# Substitutions in a minibinder against a Vibrio integrase

A histidine on one of the target's helices sits in the middle of this site, where the first and third helices of a 68-residue minibinder converge. The target is a site-specific integrase from Vibrio, possibly just one domain of it.

Target sequence: EQHALSTQLCHESGIRAHELLSLRPSGEVNPSPRDVHPNKFAHLPNESKAYTVNGKGGLIREVQIPNHLAEKLEERRLDTPQQLSDRGVNYESHYNIAGGHKFSDAFSKASSRALGYSNGAHGLRHSYAQNRYEQLANHFERIDVMTIISQELGHFRPDITEVYLR

Starting binder: QESAMLRNSRQTLASFVSRGRISRRQARRTLRALSRTARARRRAGASGEDDDDDLFDIFLELLWRALQ

Folding the sequences together gives this model.
């Protein structure tokens, strides 16, 4: 199914639905400069390849895609990039994969059929966080584990949480 | 009824409770704080996938505090 790869990418690499529309191999596009935890991506369960996505605020972030998924992704590489619009934002997609609102809607409908309720595509990122916690918890202190996971998911501790958590 | 964002957060917190990583009290407190934040953001006009992304980041911060 065309959505199966996109689901696996979000689940295994912590990718947002709209970020699927901007995937590029690392080296074609480099991550935006920022300080990263030295153990970011430590102890991943599978060998992986680095890609980038256009993250929150237009900042480009690294993701790690397990090799077996990267092989499938590269089989879907487009010779000519596809111009797509999603919720008023234009994307240049280099891969023939589902992403954006169409993907998150399809996922929600499939989830409802299978489970009787929808978790939405964000549930895949919740699953990523749970799995990464268990993979890292015996190797690092809790503060480091959560810093690592947050950065892997594209969260660099913005001031926004302090404003809304007061 | 319960939004997908809040349901995912509740289920994640339940997993951390069942694994002994946080207490049930910590989980309830975390979910209440997230729910209050979500309501405040909706009153201020937040909606859609951008708000879900922000709320996920807020959830991670709250979970981090509970794990301390």

Every structure and outcome here comes from prediction, not from measurement. Each trial modifies the baseline, the best design so far, and is compared with it.

## Trial 1: A4L + E49K + F59T

A4L + E49K + F59T gives a large predicted loss. L4 adds target G120 to its contact with N119, but T59 only grazes the central histidine, target H126, which F59 lay against. The charge reversal at 49 removes a salt bridge to target R87 and a hydrogen bond to S104. Either loss could be responsible.

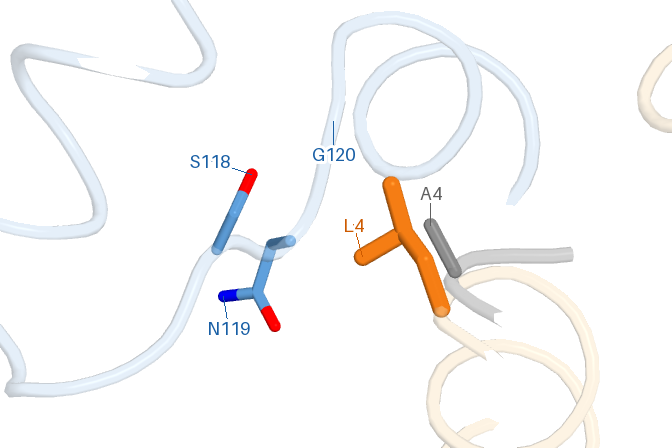
A4L beside target S118, N119 and G120, with the old side chain gray, the new one orange and target residues blue. In every panel, a dashed line is a polar contact in that particular model; the description keeps to bonds found in a majority of the models.

## Trial 2: E49H + D53H + F56Y

E49H + D53H + F56Y badly underperforms in silico, and the variant cannot be placed reliably. In the baseline, E49 and D53 pair with target R87 and R16, while F56 rests against target R125, H126 and L153. Histidines probably replace those acids poorly, though the tyrosine may also contribute.

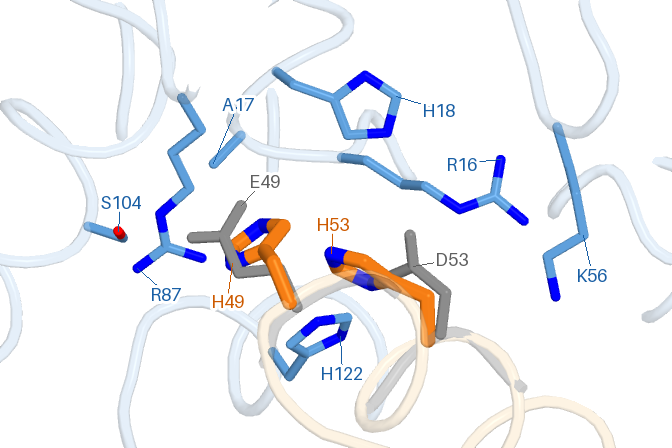
E49H and D53H, laid onto the earlier design's pose, near target R16, K56, R87 and H122.

## Trial 3: N8L + R21E

N8L + R21E is expected to reduce affinity. In helix 1, leucine keeps the asparagine's neighbors but cannot hydrogen-bond to the backbone of target N119. Loop residue 21 trades a salt bridge with target E134 for one with R142, which apparently does not compensate.

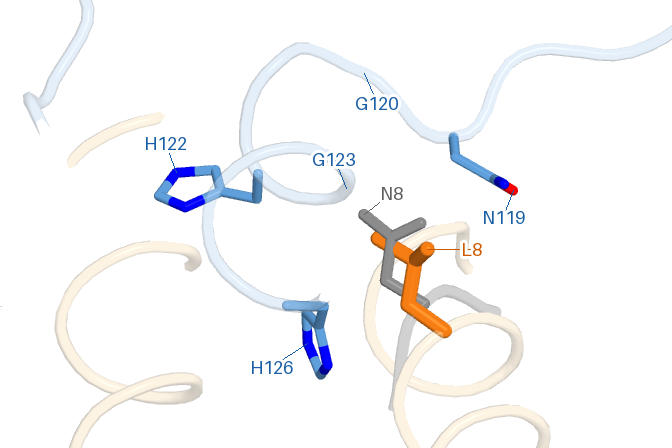
N8L among target N119, H122, G123 and H126.

## Trial 4: R41E

R41E is predicted to diminish binding. Both side chains lie against target Y164 from helix 2, and glutamate even adds a hydrogen bond, so the contacts do not explain the result.

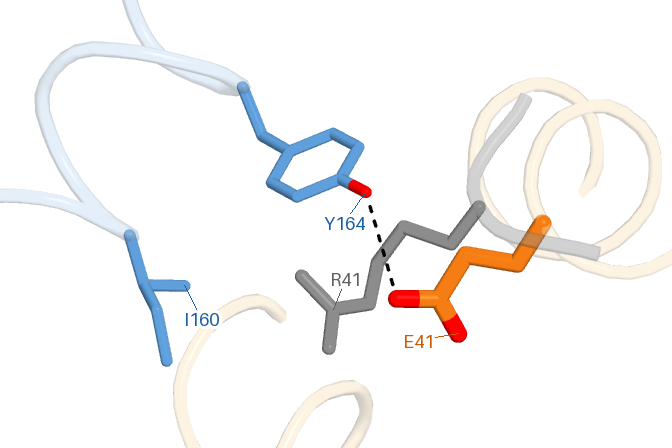
R41E beside target I160 and Y164.

## Trial 5: D57E

D57E brings a predicted gain and becomes the baseline. This helix 3 acid stays against target H155 but exchanges its salt bridge with target K56 for a hydrogen bond to the R157 backbone. Binder D53 picks up the lysine. The extra methylene probably helps the acid reach this target loop.

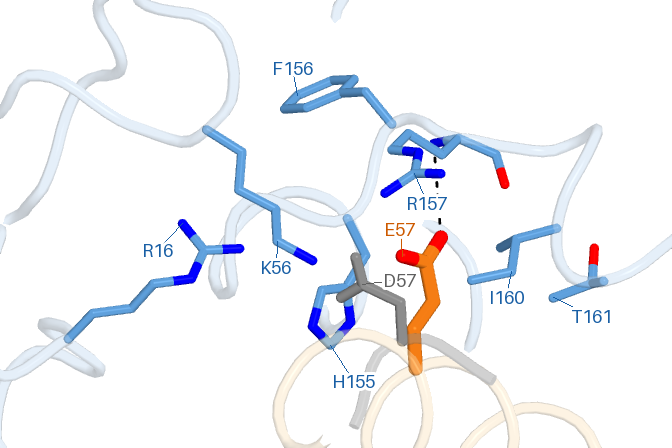
D57E with target K56, H155, R157 and I160.

## Trial 6: F16N + T37W + D54A

F16N + T37W + D54A is expected to be a far weaker binder, with no dependable placement. It removes a ring from target Q130 and Y133, adds bulk where threonine met target Y164, and deletes an acid paired with target K56 and R157. These effects cannot be separated.

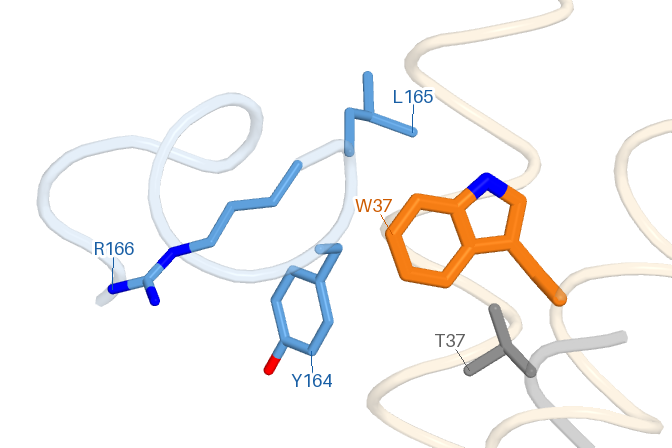
T37W near target Y164, L165 and R166.

## Trial 7: E49H + F56Q

For E49H + F56Q, the predicted loss is large. H49 hydrogen-bonds to target R87 in place of S104. Q56 hydrogen-bonds to target R125 and H126 but loses the ring's contact with H122 and L153. The new polar bonds seem a poor exchange for the acid and the aromatic face.

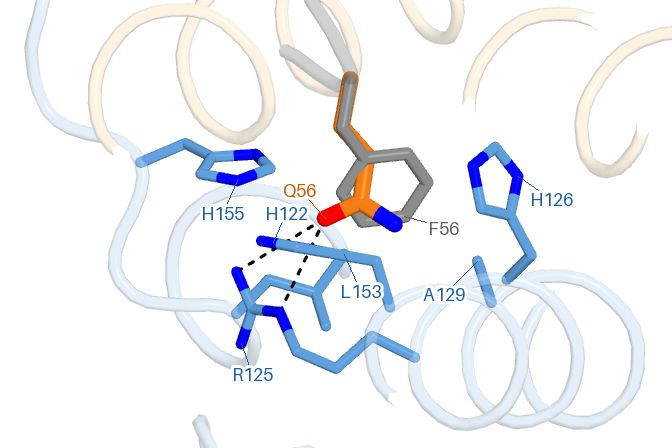
F56Q among target H122, R125, H126, L153 and H155.

## Trial 8: F16V

F16V alone is predicted to diminish binding sharply. Phenylalanine extends from helix 1 to target Q130 and Y133, whereas valine holds no lasting contact. The smaller side chain is presumably too short to cover this patch.

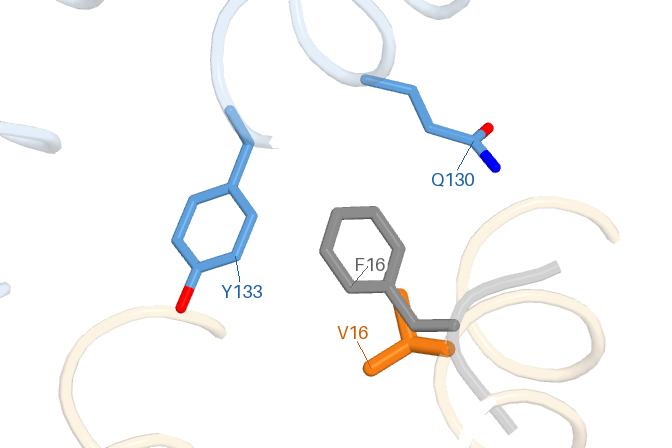
F16V facing target Q130 and Y133.

## Trial 9: L60F + W64F + L67V

L60F + W64F + L67V outperforms the baseline in silico and replaces it. L60 only skimmed the target, but F60 settles among target M146, I149, S150, L153 and H155. F64 keeps target M146 and swaps Y133 and I149 for I143. V67 retains target Y133 and a backbone hydrogen bond to R142, and adds M146. Helix 3 seems to fill this largely hydrophobic surface better, though no substitution is tested alone.

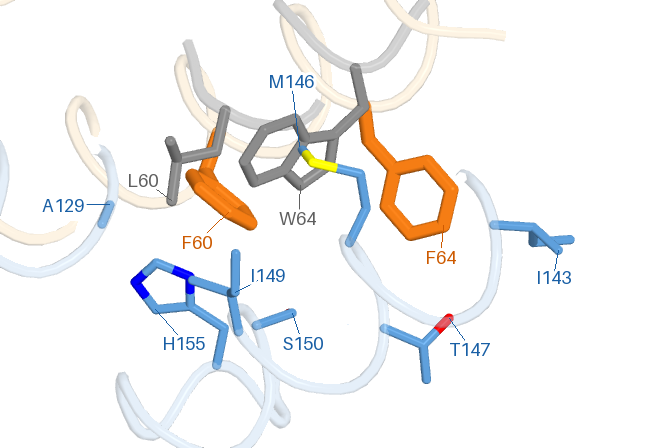
L60F and W64F near target I143, M146, I149, S150 and H155.

## Trial 10: S9A + F16Y + E49D

S9A + F16Y + E49D is expected to reduce affinity greatly. Residue 9 stays marginal to target H126, Y16 touches target Q130 and Y133, and D49 keeps the salt bridge to target R87. Binder D53 loses its hydrogen bond to target H122, but little in the contacts accounts for so large a drop.

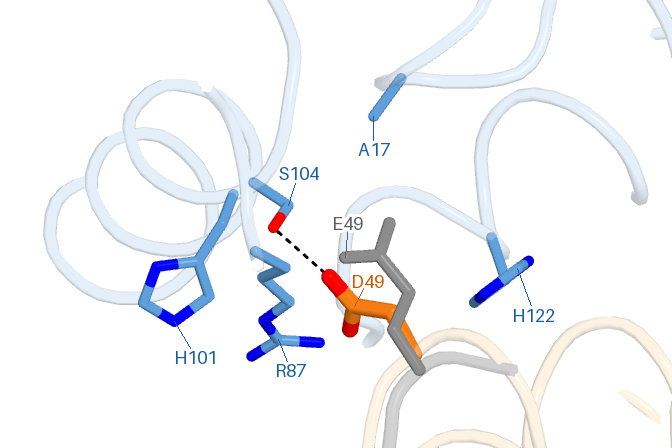
E49D near target R87, H101 and S104.

## Trial 11: R19K + T30A

R19K + T30A is predicted to boost binding, and both substitutions carry forward. K19 still touches target E134 without the arginine's salt bridge, and residue 30 has no persistent target contact in either form. The contacts offer no clear cause, although alanine may stabilize helix 2.

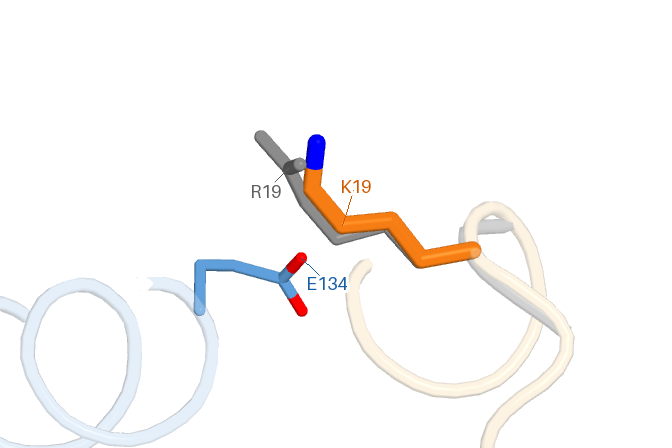
R19K beside target E134.

## Trial 12: E49M + E61K + Q68K

E49M + E61K + Q68K underperforms in silico. Methionine escapes the nearby like charge of target D86 but forfeits hydrogen bonds to target H101 and S104. K61 stays against target T161 and L165, and K68 against I143. The lost bonds or the more positive charge may be the cost.

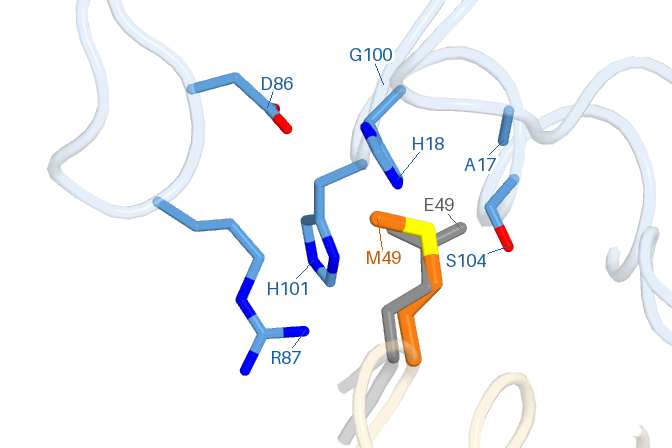
E49M near target D86, G100, H101 and S104.

## Trial 13: L62M

L62M leaves predicted binding essentially unchanged, so the baseline keeps leucine. Both residues lean on target L165, suggesting that either nonpolar chain serves.

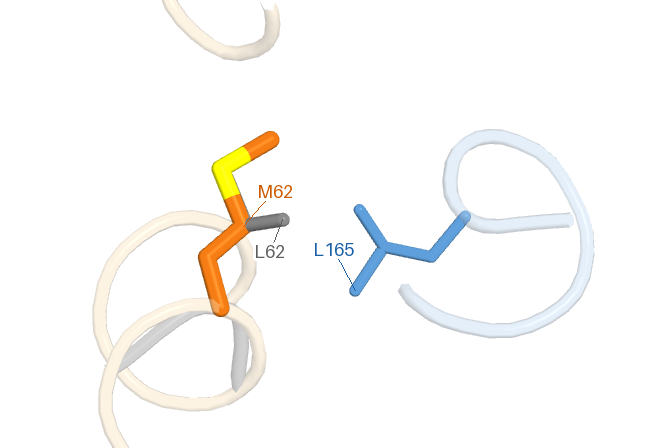
L62M against target L165.

## Trial 14: Q11V + V67E

A large predicted loss follows Q11V + V67E. Residue 11, already only brushing target Y117 and N119, loses touch. E67 gains a hydrogen bond to target Y133 but gives up valine's contact and backbone bond with R142. A charge beside target M146 may also be unfavorable.

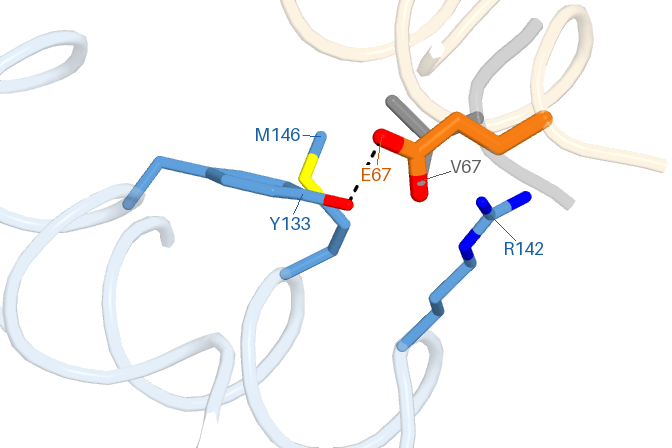
V67E among target Y133, R142 and M146.

## Trial 15: F56W + E57N + F60Y

F56W + E57N + F60Y falls far behind the baseline in silico. W56 keeps its neighbors and hydrogen-bonds to target H126, while N57 bonds to target H155 but leaves I160. Y60 abandons the pocket around target M146 and I149 for H126 and A129. Vacating that pocket plausibly outweighs the added hydrogen bonds.

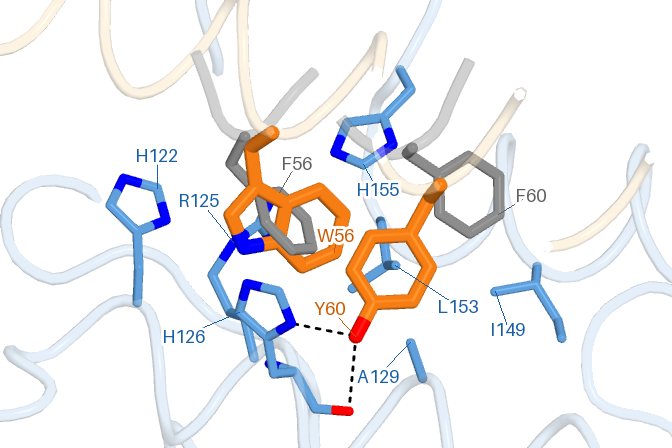
F56W and F60Y near target H126, A129, I149, L153 and H155.

## Trial 16: F56A + R65F

F56A + R65F is expected to bind much more weakly. Alanine loses the ring's contacts with target R125, H126, L153 and H155, likely leaving a gap. F65 still touches target L165 but cannot hydrogen-bond to its backbone as arginine does.

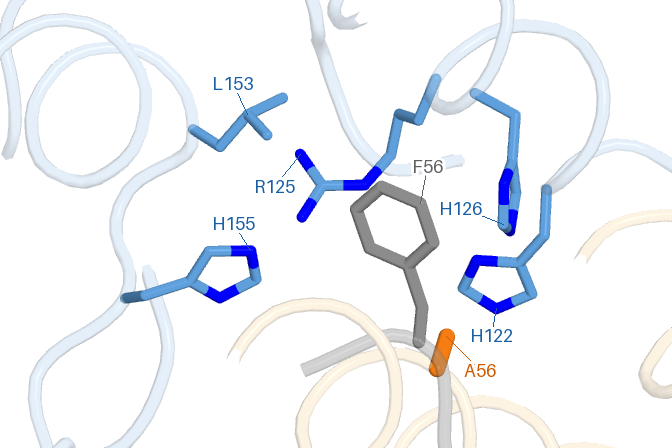
F56A among target R125, H126, L153 and H155.

## Trial 17: K19W + F60W + V67E

K19W + F60W + V67E yields a predicted loss. W19 spreads onto target Q130 and Y133, while binder F16 loses Q130. W60 keeps target M146, I149 and S150 but leaves L153 and H155. E67 bonds to target Y133 while losing M146. The larger rings may disturb an already close fit.

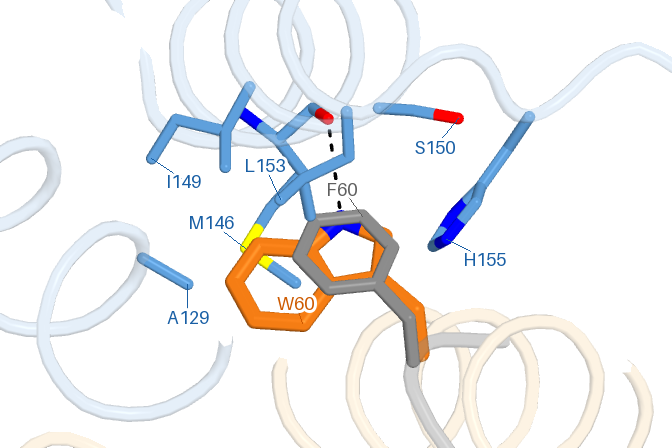
F60W near target M146, I149, S150, L153 and H155.

## What the target wants

The best design comes from trial 11. It carries R19K + T30A + D57E + L60F + W64F + L67V, has a confidently modelled interface, and is expected to be a much stronger binder than the start.

Final binder: QESAMLRNSRQTLASFVSKGRISRRQARRALRALSRTARARRRAGASGEDDDDDLFEIFFELLFRAVQ

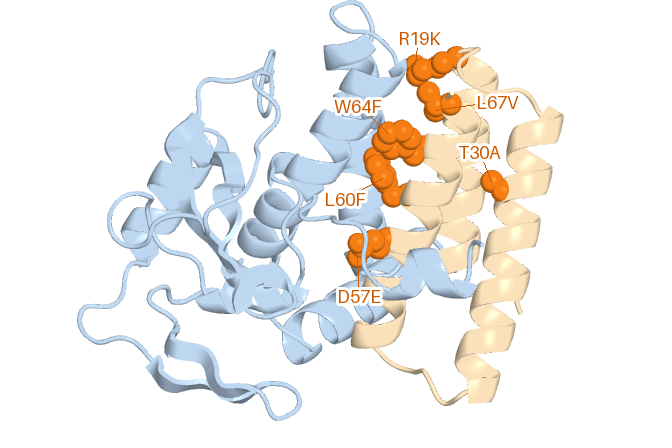
The final complex, with the target pale blue, the binder pale orange and side chains that differ from the start as orange spheres.

The predictions favor a phenylalanine-rich core: binder F16 against target Q130 and Y133, F56 and F59 around target H126, and F60 and F64 along target M146. Small, nonpolar V67 completes this surface, and binder position 62 accepts leucine or methionine. The evidence is most direct for F16, since the other ring positions change only in combinations.

Around that core, the predictions favor binder E57 beside target H155 and arginine over glutamate at 41. Less directly, they support keeping the acids E49, D53 and D54 toward the target's basic and histidine-rich surface, and N8 at the backbone of target N119.

Designs fare worse in silico when the core rings shrink, grow or gain a hydroxyl, when those acids are removed, or when position 67 becomes acidic. Extra hydrogen bonds are no sign of a predicted gain here, especially where they replace nonpolar contact.